The binder covers a largely hydrophobic surface formed by an exposed strand and the neighbouring helices of a Streptococcus glycosyltransferase 2-like domain-containing protein. It is a 74-residue minibinder that lays its fourth strand beside the target's strand and its helix against a target helix. All structures and binding outcomes here are computed predictions, not measurements.

Target sequence: MIYQDVVIVIPAFEPDQRMLELLRDIRARESKPFEIVLVDDGSGPAYETLFAEAKEKYACHLLTHAENKGKGRALKTAISYILEHLSQAKGLLPSILMVSTPMKIHLNVWMNF

Starting binder: DDDEREFTFIDPETGKEITVILYDGDDPPFYLIIITDGDGNPLLIILLVDFDPESDEEIRAMILPIAEAIFAAL

Predicted structure:
């Protein structure tokens, strides 16, 4: 079975500018637009401007937790959103690519999947 | 290639089963998570980077909420 549709999930807690650099790199290198689900795992008000920039500049679906719940719960939030809101439009089983911030990730690893 | 681990989750409401196969890789470090139904059909493929669990219990704690989301969608 070949998966044709990929959604990028980025769980983030207290990120820095590396999150924006990752998003810029994703949008610059994609052969087609990917849906990006960005989960603010309770970073708090000091990070609102950074997440707003991510959403507005790089077209992310931003999901926000009121408090830090850990990567597993952030992934659950993202997957629930994808299955409810994004999967039906494609008609295929979703393939989800998870990217952890704030670390810059070699795009070649996930693009080969 | 030899670092494959397998976890099975059963939905208590429906009796449906999913299998979670975790492969961790090197160069660069990553985890590949393949989630299948009880017949082995792929449901979801997840690639994790920047994830370094210290035990099987830590891995289960991360994966359990994912299984819950999948069961809610089935």
């Amino acid at each position: 079975m070949i998966y044709q549709d990929v959604v990028i999930v980025i769980p983030a807690f207290e990120p820095d500018q590396r999150m924006l650099e990752l998003l810029r790199d994703i949008r610059a290198r994609e052969s087609k637009p990917f849906e990006i689900v960005l989960v603010d795992d309770g970073s708090g008000p000091a990070y609102e401007t950074l997440f707003a920039e991510a959403k507005e500049k790089y077209a992310c679906h931003l999901l926000t937790h009121a408090e830090n719940k850990g990567k597993g719960r952030a992934l659950k939030t993202a997957i629930s959103y994808i299955l409810e809101h994004l999967s039906q439009a494609k008609g295929l089983l979703p393939s989800i690519l998870m990217v952890s911030t704030p670390m810059k990730i070699h795009l070649n690893v996930w693009m080969n999947f | 290639d030899d670092d494959e681990r397998e976890f099975t989750f059963i939905d208590p409401e429906t009796g449906k089963e999913i299998t979670v196969i975790l492969y961790d890789g090197d160069d660069p470090p990553f985890y590949l998570i393949i989630i299948t139904d009880g017949d082995g059909n792929p449901l979801l493929i997840i690639l994790l980077v920047d994830f370094d669990p210290e035990s099987d219990e830590e891995i289960r704690a991360m994966i359990l909420p994912i299984a819950e989301a999948i069961f809610a969608a089935l």

Each variant is compared with the parent sequence, the best design so far. Replaced residues belong to the binder, and the partners they touch belong to the target.

## Variant 1

Leu47, on the binder's fourth strand, nestles among target Leu97, Val109, Trp110 and Phe113 and pairs backbones with Met98. Helical Met62 touches Gly72. With Leu47→Arg/Met62→Asp, is predicted binding tightened or loosened?

Result: Loosened, by the look of it. No reliable pose emerges. Both replacements put charge into nonpolar contacts, and either could be responsible.

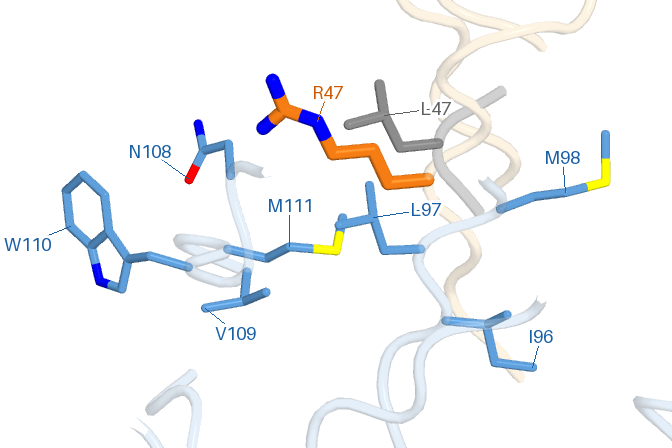
Leu47→Arg near target Leu97, Val109 and Trp110, with the old side chain gray, the new one orange and target residues blue. The close-ups each come from a single predicted structure, whose polar contacts are dashed; the discussion ignores those that don't recur across predictions.

## Variant 2

In the binder's loops, Pro42 has no steady partner, while Asp50 hydrogen-bonds to target Lys71 and Ser100. Would you expect Pro42→Gly/Asp50→Thr to push affinity up or down?

Result: Down, in the prediction. The binder cannot be placed confidently. Glycine may loosen its loop, or threonine may disturb the hydrogen bonding.

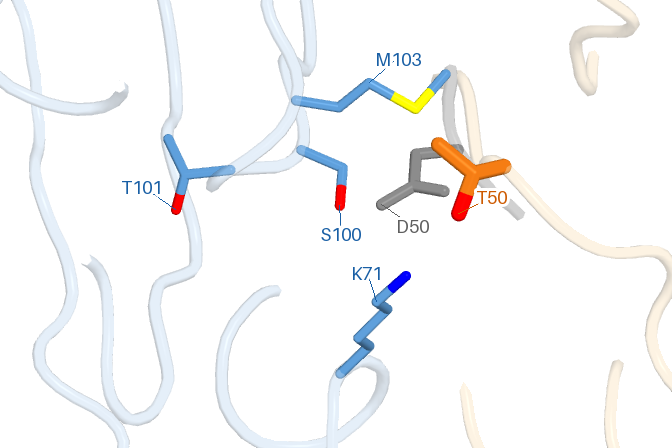
Asp50→Thr, laid onto the parent's pose, near target Lys71 and Ser100.

## Variant 3

Val49, on the fourth strand, rests against target Ile105. Does Val49→Pro leave predicted binding intact?

Result: No, it is predicted to impair binding, and the pose becomes uncertain. Proline lacks a backbone NH and probably distorts the pairing strand.

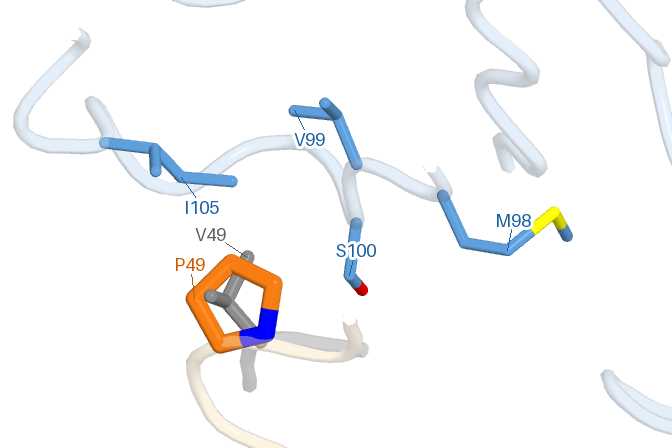
Val49→Pro, laid onto the parent's pose, near target Met98 and Ile105.

## Variant 4

Strand residue Ile46 contacts target Ile96, and helical Ile70 grazes Leu83. Is Ile46→Met/Ile70→Val predicted to help or hurt?

Result: Neither, and the parent sequence stays. Met46 only brushes Ile79, Val70 has no steady partner, and binder Val49 loses target Ile105. These modest hydrophobic swaps seem tolerated together.

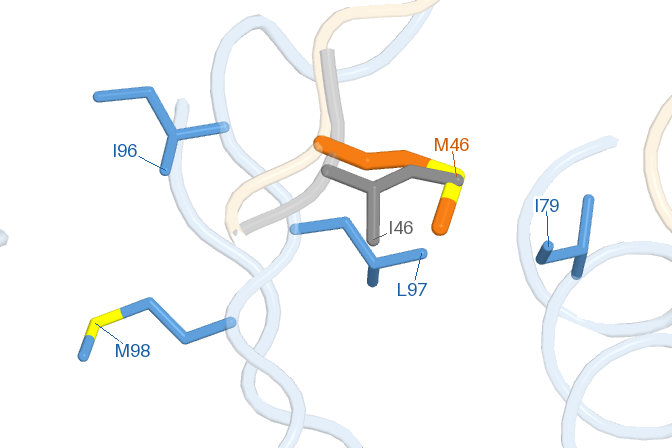
Ile46→Met near target Ile79 and Ile96.

## Variant 5

Ile46 and Val49 meet target Ile96 and Ile105, respectively. Can I order Ile46→Tyr/Val49→Glu without expecting to lose binding?

Result: No, predicted binding drops. With no trustworthy pose, one can only suspect that the ring crowds the interface or the charge suits its nonpolar neighbour poorly.

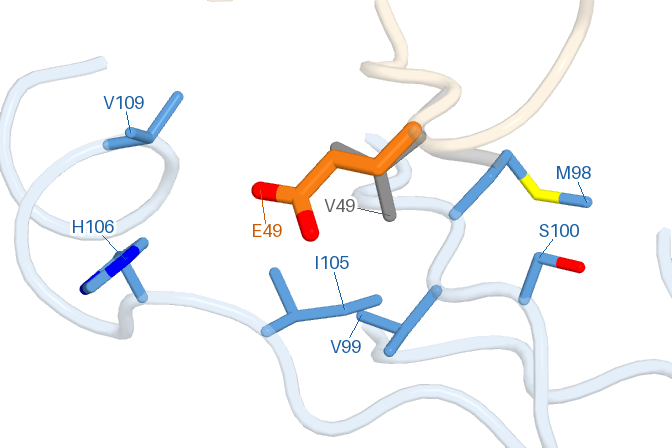
Val49→Glu, laid onto the parent's pose, near target Ile105 and Val109.

## Variant 6

Ile45 touches target Tyr3 and pairs backbones with Ile96, which Ile46 also contacts. If Ile45→Trp/Ile46→Trp were made, would predicted binding suffer?

Result: Yes, it would suffer, and no dependable pose is found. Adjacent tryptophans may be too bulky for the strands to pair.

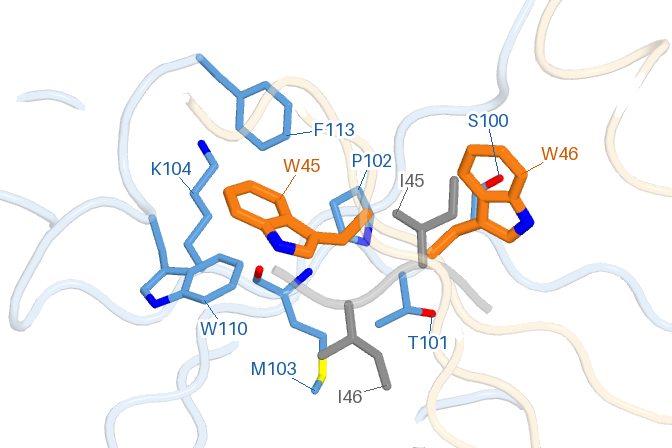
Ile45→Trp/Ile46→Trp, drawn with target residues including Met103, Trp110 and Phe113.

## Variant 7

Strand residue Leu48 lies against target Met98, while Ile70 skims Leu83. With Leu48→Phe/Ile70→Leu, is modelled binding tightened or loosened?

Result: Loosened, it appears. The placement is unreliable, so contacts offer no explanation, though the rigid ring may fit poorly.

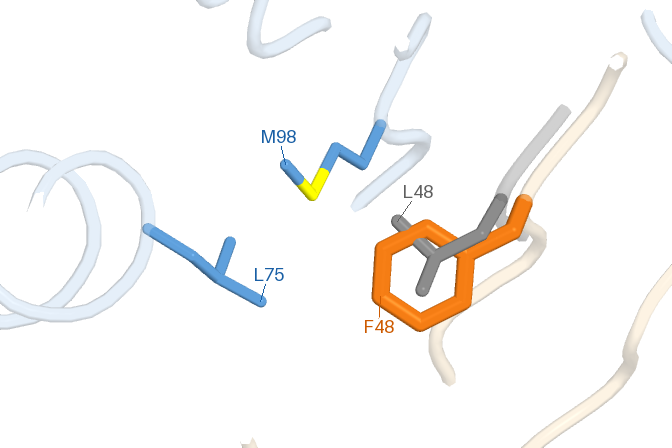
Leu48→Phe near target Leu75 and Met98.

## Variant 8

On the binder's helix, Pro65 meets target Gly72 and Lys76, and Ile70 lightly touches Leu83. In your opinion, does Pro65→Asp/Ile70→Val push predicted affinity up or down?

Result: Up, and this becomes the parent sequence. Asp65 lies against Lys76, and Val70 still grazes Leu83. Binder Asp50 gains a hydrogen bond to target Thr101, while Val49 loses Ile105. Removing a helical proline and placing an acid near lysine could both help, though neither replacement is tested alone.

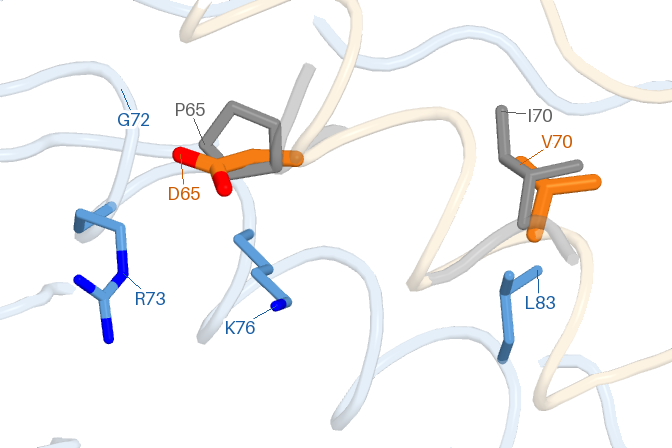
Pro65→Asp/Ile70→Val near target Arg73, Lys76 and Leu83.

## Variant 9

In the new parent's model, Phe30 on the third strand touches target Trp110, and Ile45 pairs backbones with Ser95 and Leu97. Does Phe30→Leu/Ile45→Arg leave predicted binding intact?

Result: Yes, and it improves it greatly, so both replacements carry forward. Leu30 has no steady partner. Arg45 reaches Tyr3, Ser95 and Phe113, hydrogen-bonds to Ser95 and the Phe113 backbone, and pairs backbones with Ile96. Binder Pro42, Leu44 and Leu47 also gain contacts. Arginine's long stem and polar tip plausibly suit this mixed site, although Leu30 may contribute.

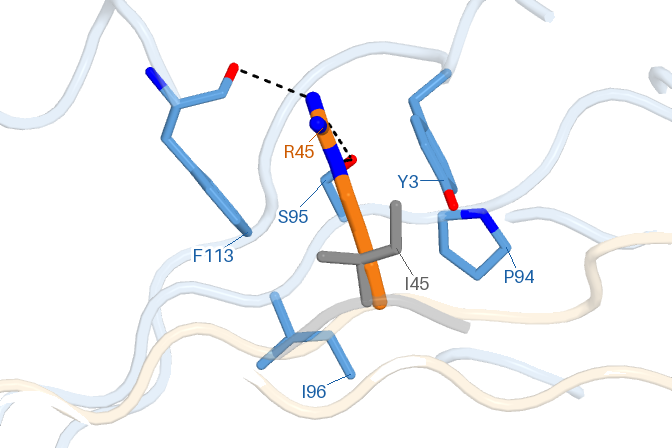
Ile45→Arg among target Tyr3, Ser95 and Phe113.

## Variant 10

Arg45 bridges target Tyr3, Ser95 and Phe113, and Met62 rests on Gly72 and Leu75. Does Arg45→Ile/Met62→Val help or hurt in the prediction?

Result: It hurts badly. Ile45 keeps only the backbone pairing with Ile96, and Val62 hardly reaches its partners. Both shorter side chains probably leave gaps.

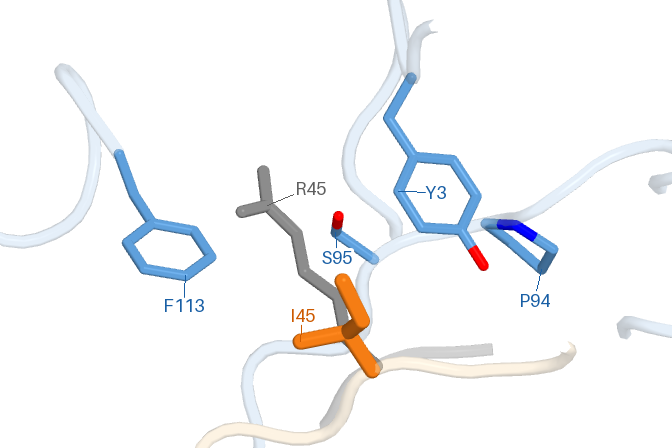
Arg45→Ile near target Tyr3, Ser95 and Phe113.

## Variant 11

Leu48 sits against target Met98. Can I order Leu48→Asp without worrying about predicted binding?

Result: No, binding likely drops in the model. Asp48 keeps Met98 and forms a salt bridge with Lys71, but the backbone bond from binder Val49 to target Ser100 disappears. The ion pair may not repay the cost of putting a charge beside methionine.

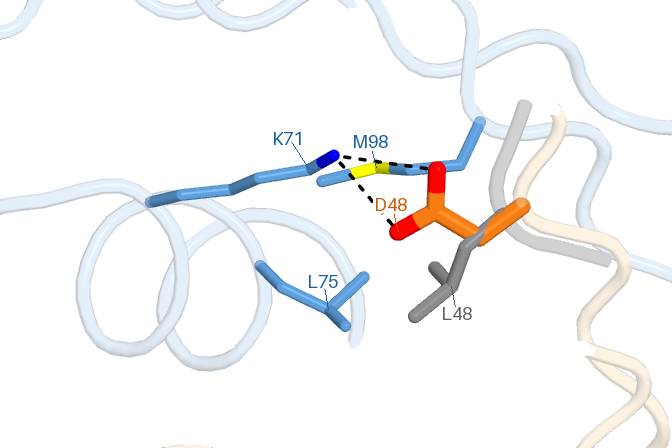
Leu48→Asp near target Lys71, Leu75 and Met98.

## Variant 12

Met62 contacts target Gly72 and Leu75, while Asp65 lies along Gly72, Arg73 and Lys76. If Met62→Trp/Asp65→Gln were made, would modelled binding suffer?

Result: Yes, severely. Trp62 loses Leu75, while Gln65 keeps its neighbours and hydrogen-bonds to the Arg73 backbone. Binder Leu44, Arg45 and Ala69 shed contacts. Bulk may displace the helix, or the missing negative charge may matter.

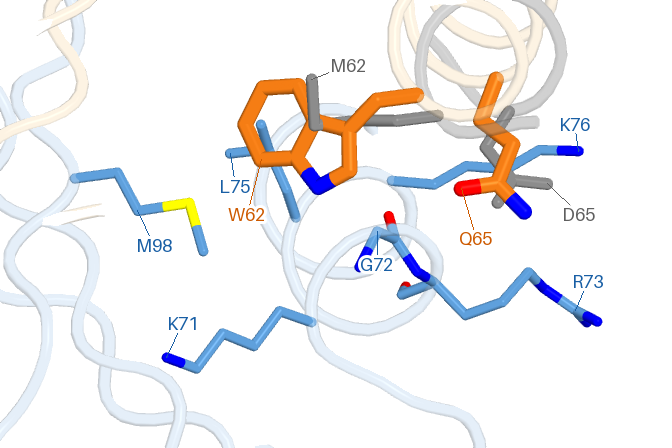
Met62→Trp/Asp65→Gln near target Gly72, Arg73, Leu75 and Lys76.

## Variant 13

Arg45 engages target Tyr3, Ser95 and Phe113, and Ile46 touches Ile96. With Arg45→Thr/Ile46→Met, is predicted binding tightened or loosened?

Result: Much loosened, by the look of it. Met46 adds Leu75 and Ile79, but Thr45 retains only backbone pairing, and binder Pro42 and Leu44 lose contacts. Since Met46 is tolerated in variant 4, losing arginine is the likelier cause.

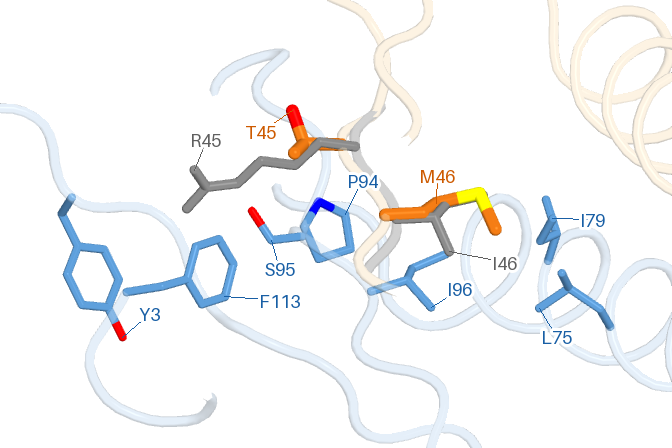
Arg45→Thr/Ile46→Met near target Tyr3, Ile79, Ile96 and Phe113.

## Variant 14

Leu48's partner is target Met98. Do you think Leu48→Phe, on its own, pushes computed affinity up or down?

Result: Down. The ring adds contact with Leu75, yet binder Val49 loses its backbone bond to target Ser100. Aspartate has the same effect, suggesting that leucine's shape helps seat the strand.

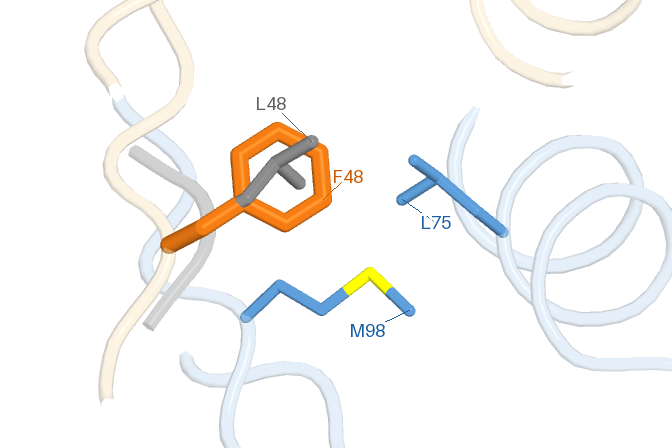
Leu48→Phe between target Leu75 and Met98.

## Variant 15

Loop residue Phe51 leans on target Lys71 and makes a backbone hydrogen bond to Ser100. Does Phe51→Asn leave predicted binding intact?

Result: No, it impairs it. Asn51 has no lasting partner, binder Arg45 loses target Tyr3, and Val49 loses Ser100. The ring probably anchors this end of the strand against lysine's aliphatic stem.

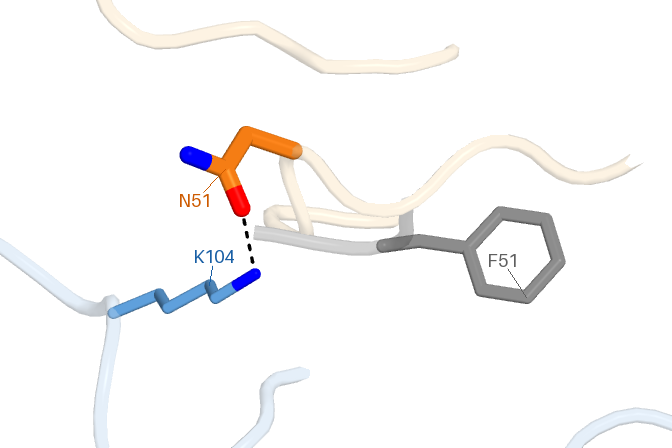
Phe51→Asn, with the old binder laid onto the new pose, near target Lys104.

## Variant 16

Arg45 hydrogen-bonds to target Ser95 and Phe113 and touches Tyr3, while Met62 meets Gly72 and Leu75. Is Arg45→Lys/Met62→Leu expected to help or hurt?

Result: The prediction is that it hurts. Leu62 keeps both partners. Lys45 still touches Phe113 and pairs with Ile96, but lacks arginine's other contacts. Positive charge alone seems insufficient, though Leu62 may share the blame.

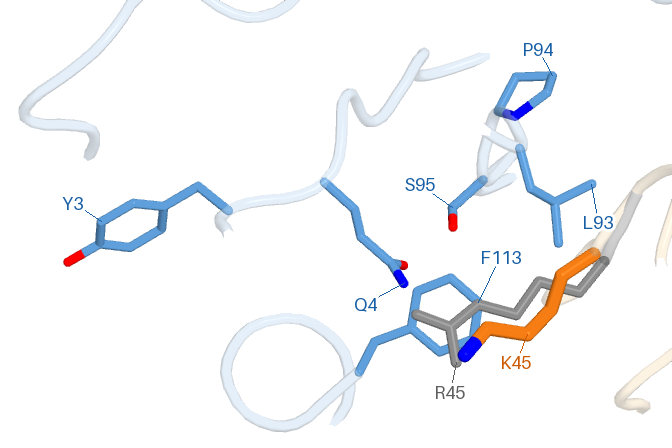
Arg45→Lys near target Tyr3, Ser95 and Phe113.

## Variant 17

Leu44, on the fourth strand, contacts target Ile79, Pro94 and Ile96. Can I order Leu44→Met without expecting weaker binding?

Result: Yes, predicted binding improves, and this becomes the parent sequence. Met44 keeps Ile79 and Pro94 and trades Ile96 for Leu83. Its longer, flexible chain probably reaches the target's helix more easily.

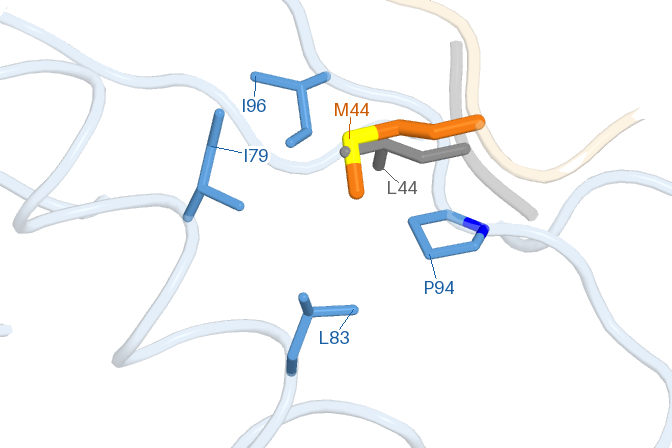
Leu44→Met among target Ile79, Leu83, Pro94 and Ile96.

## Variant 18

Leu47 sits among target Leu97, Trp110 and Phe113 and pairs backbones with Ile96 and Met98, while Leu48 touches Met98. If Leu47→Ile/Leu48→Phe were made, would predicted binding suffer?

Result: Yes, greatly. Ile47 keeps the pairing but loses Trp110, Phe48 adds Leu75, and contacts shift around target Leu93 and Pro94. Phe48 alone is unfavorable in variant 14, and isoleucine's branching near the backbone may deepen the loss.

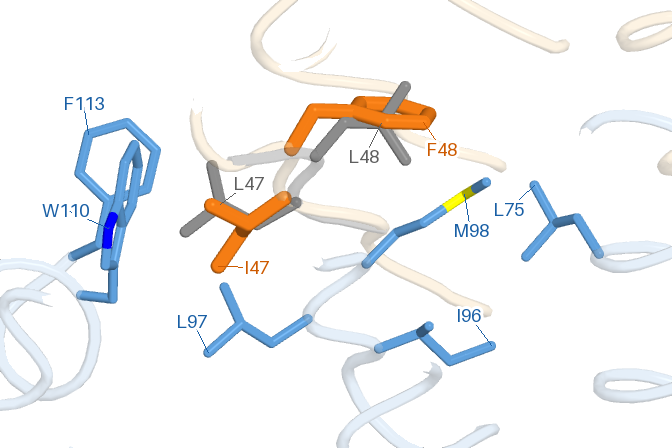
Leu47→Ile/Leu48→Phe near target Leu75, Met98, Trp110 and Phe113.

## The resulting design

The best design is variant 17, carrying Phe30→Leu/Leu44→Met/Ile45→Arg/Pro65→Asp/Ile70→Val. It has a confidently modelled interface and is predicted to bind far better than the start.

Final binder: DDDEREFTFIDPETGKEITVILYDGDDPPLYLIIITDGDGNPLMRILLVDFDPESDEEIRAMILDIAEAVFAAL

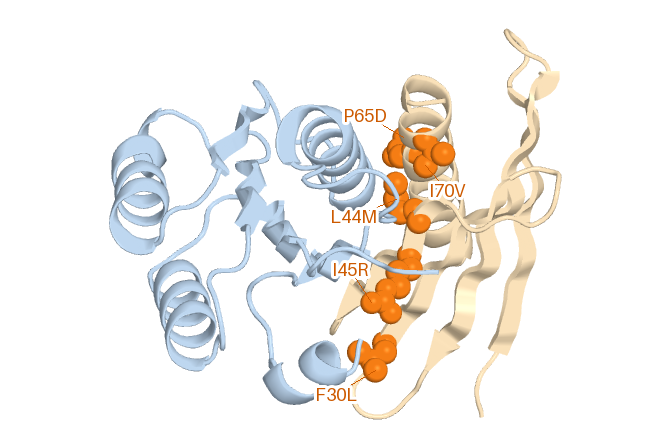
The final complex, with the target pale blue, the binder pale orange and side chains that differ from the start as orange spheres.

## What this target wants

The predictions favor a binder strand, residues 44 to 49, paired with the target's backbone from Pro94 to Met98. They prefer flexible, nonpolar Met44 toward target Ile79 and Leu83, and Arg45 for both packing and hydrogen bonding among Tyr3, Ser95 and Phe113. Position 46 appears to accept isoleucine or methionine. Leu47 suits the target's Leu97, Trp110 and Phe113 cluster, Leu48 suits Met98, and aromatic Phe51 suits Lys71.

On the binder's helix, the favored design sets Met62 against target Gly72, acidic Asp65 and Glu68 near Lys76, and nonpolar Ile66, Ala69 and Ala73 along Leu75, Ile79 and Leu83. The evidence for positions 45, 46, 47, 62 and 65 comes from paired replacements, and 66, 68, 69 and 73 are never varied.

The predictions disfavor proline at 49, aspartate or phenylalanine at 48, and asparagine at 51. Less directly, they warn against giving up Arg45 or adding charge or large rings at the strand's hydrophobic positions. An extra contact seems to be a poor trade when it disturbs the backbone pairing.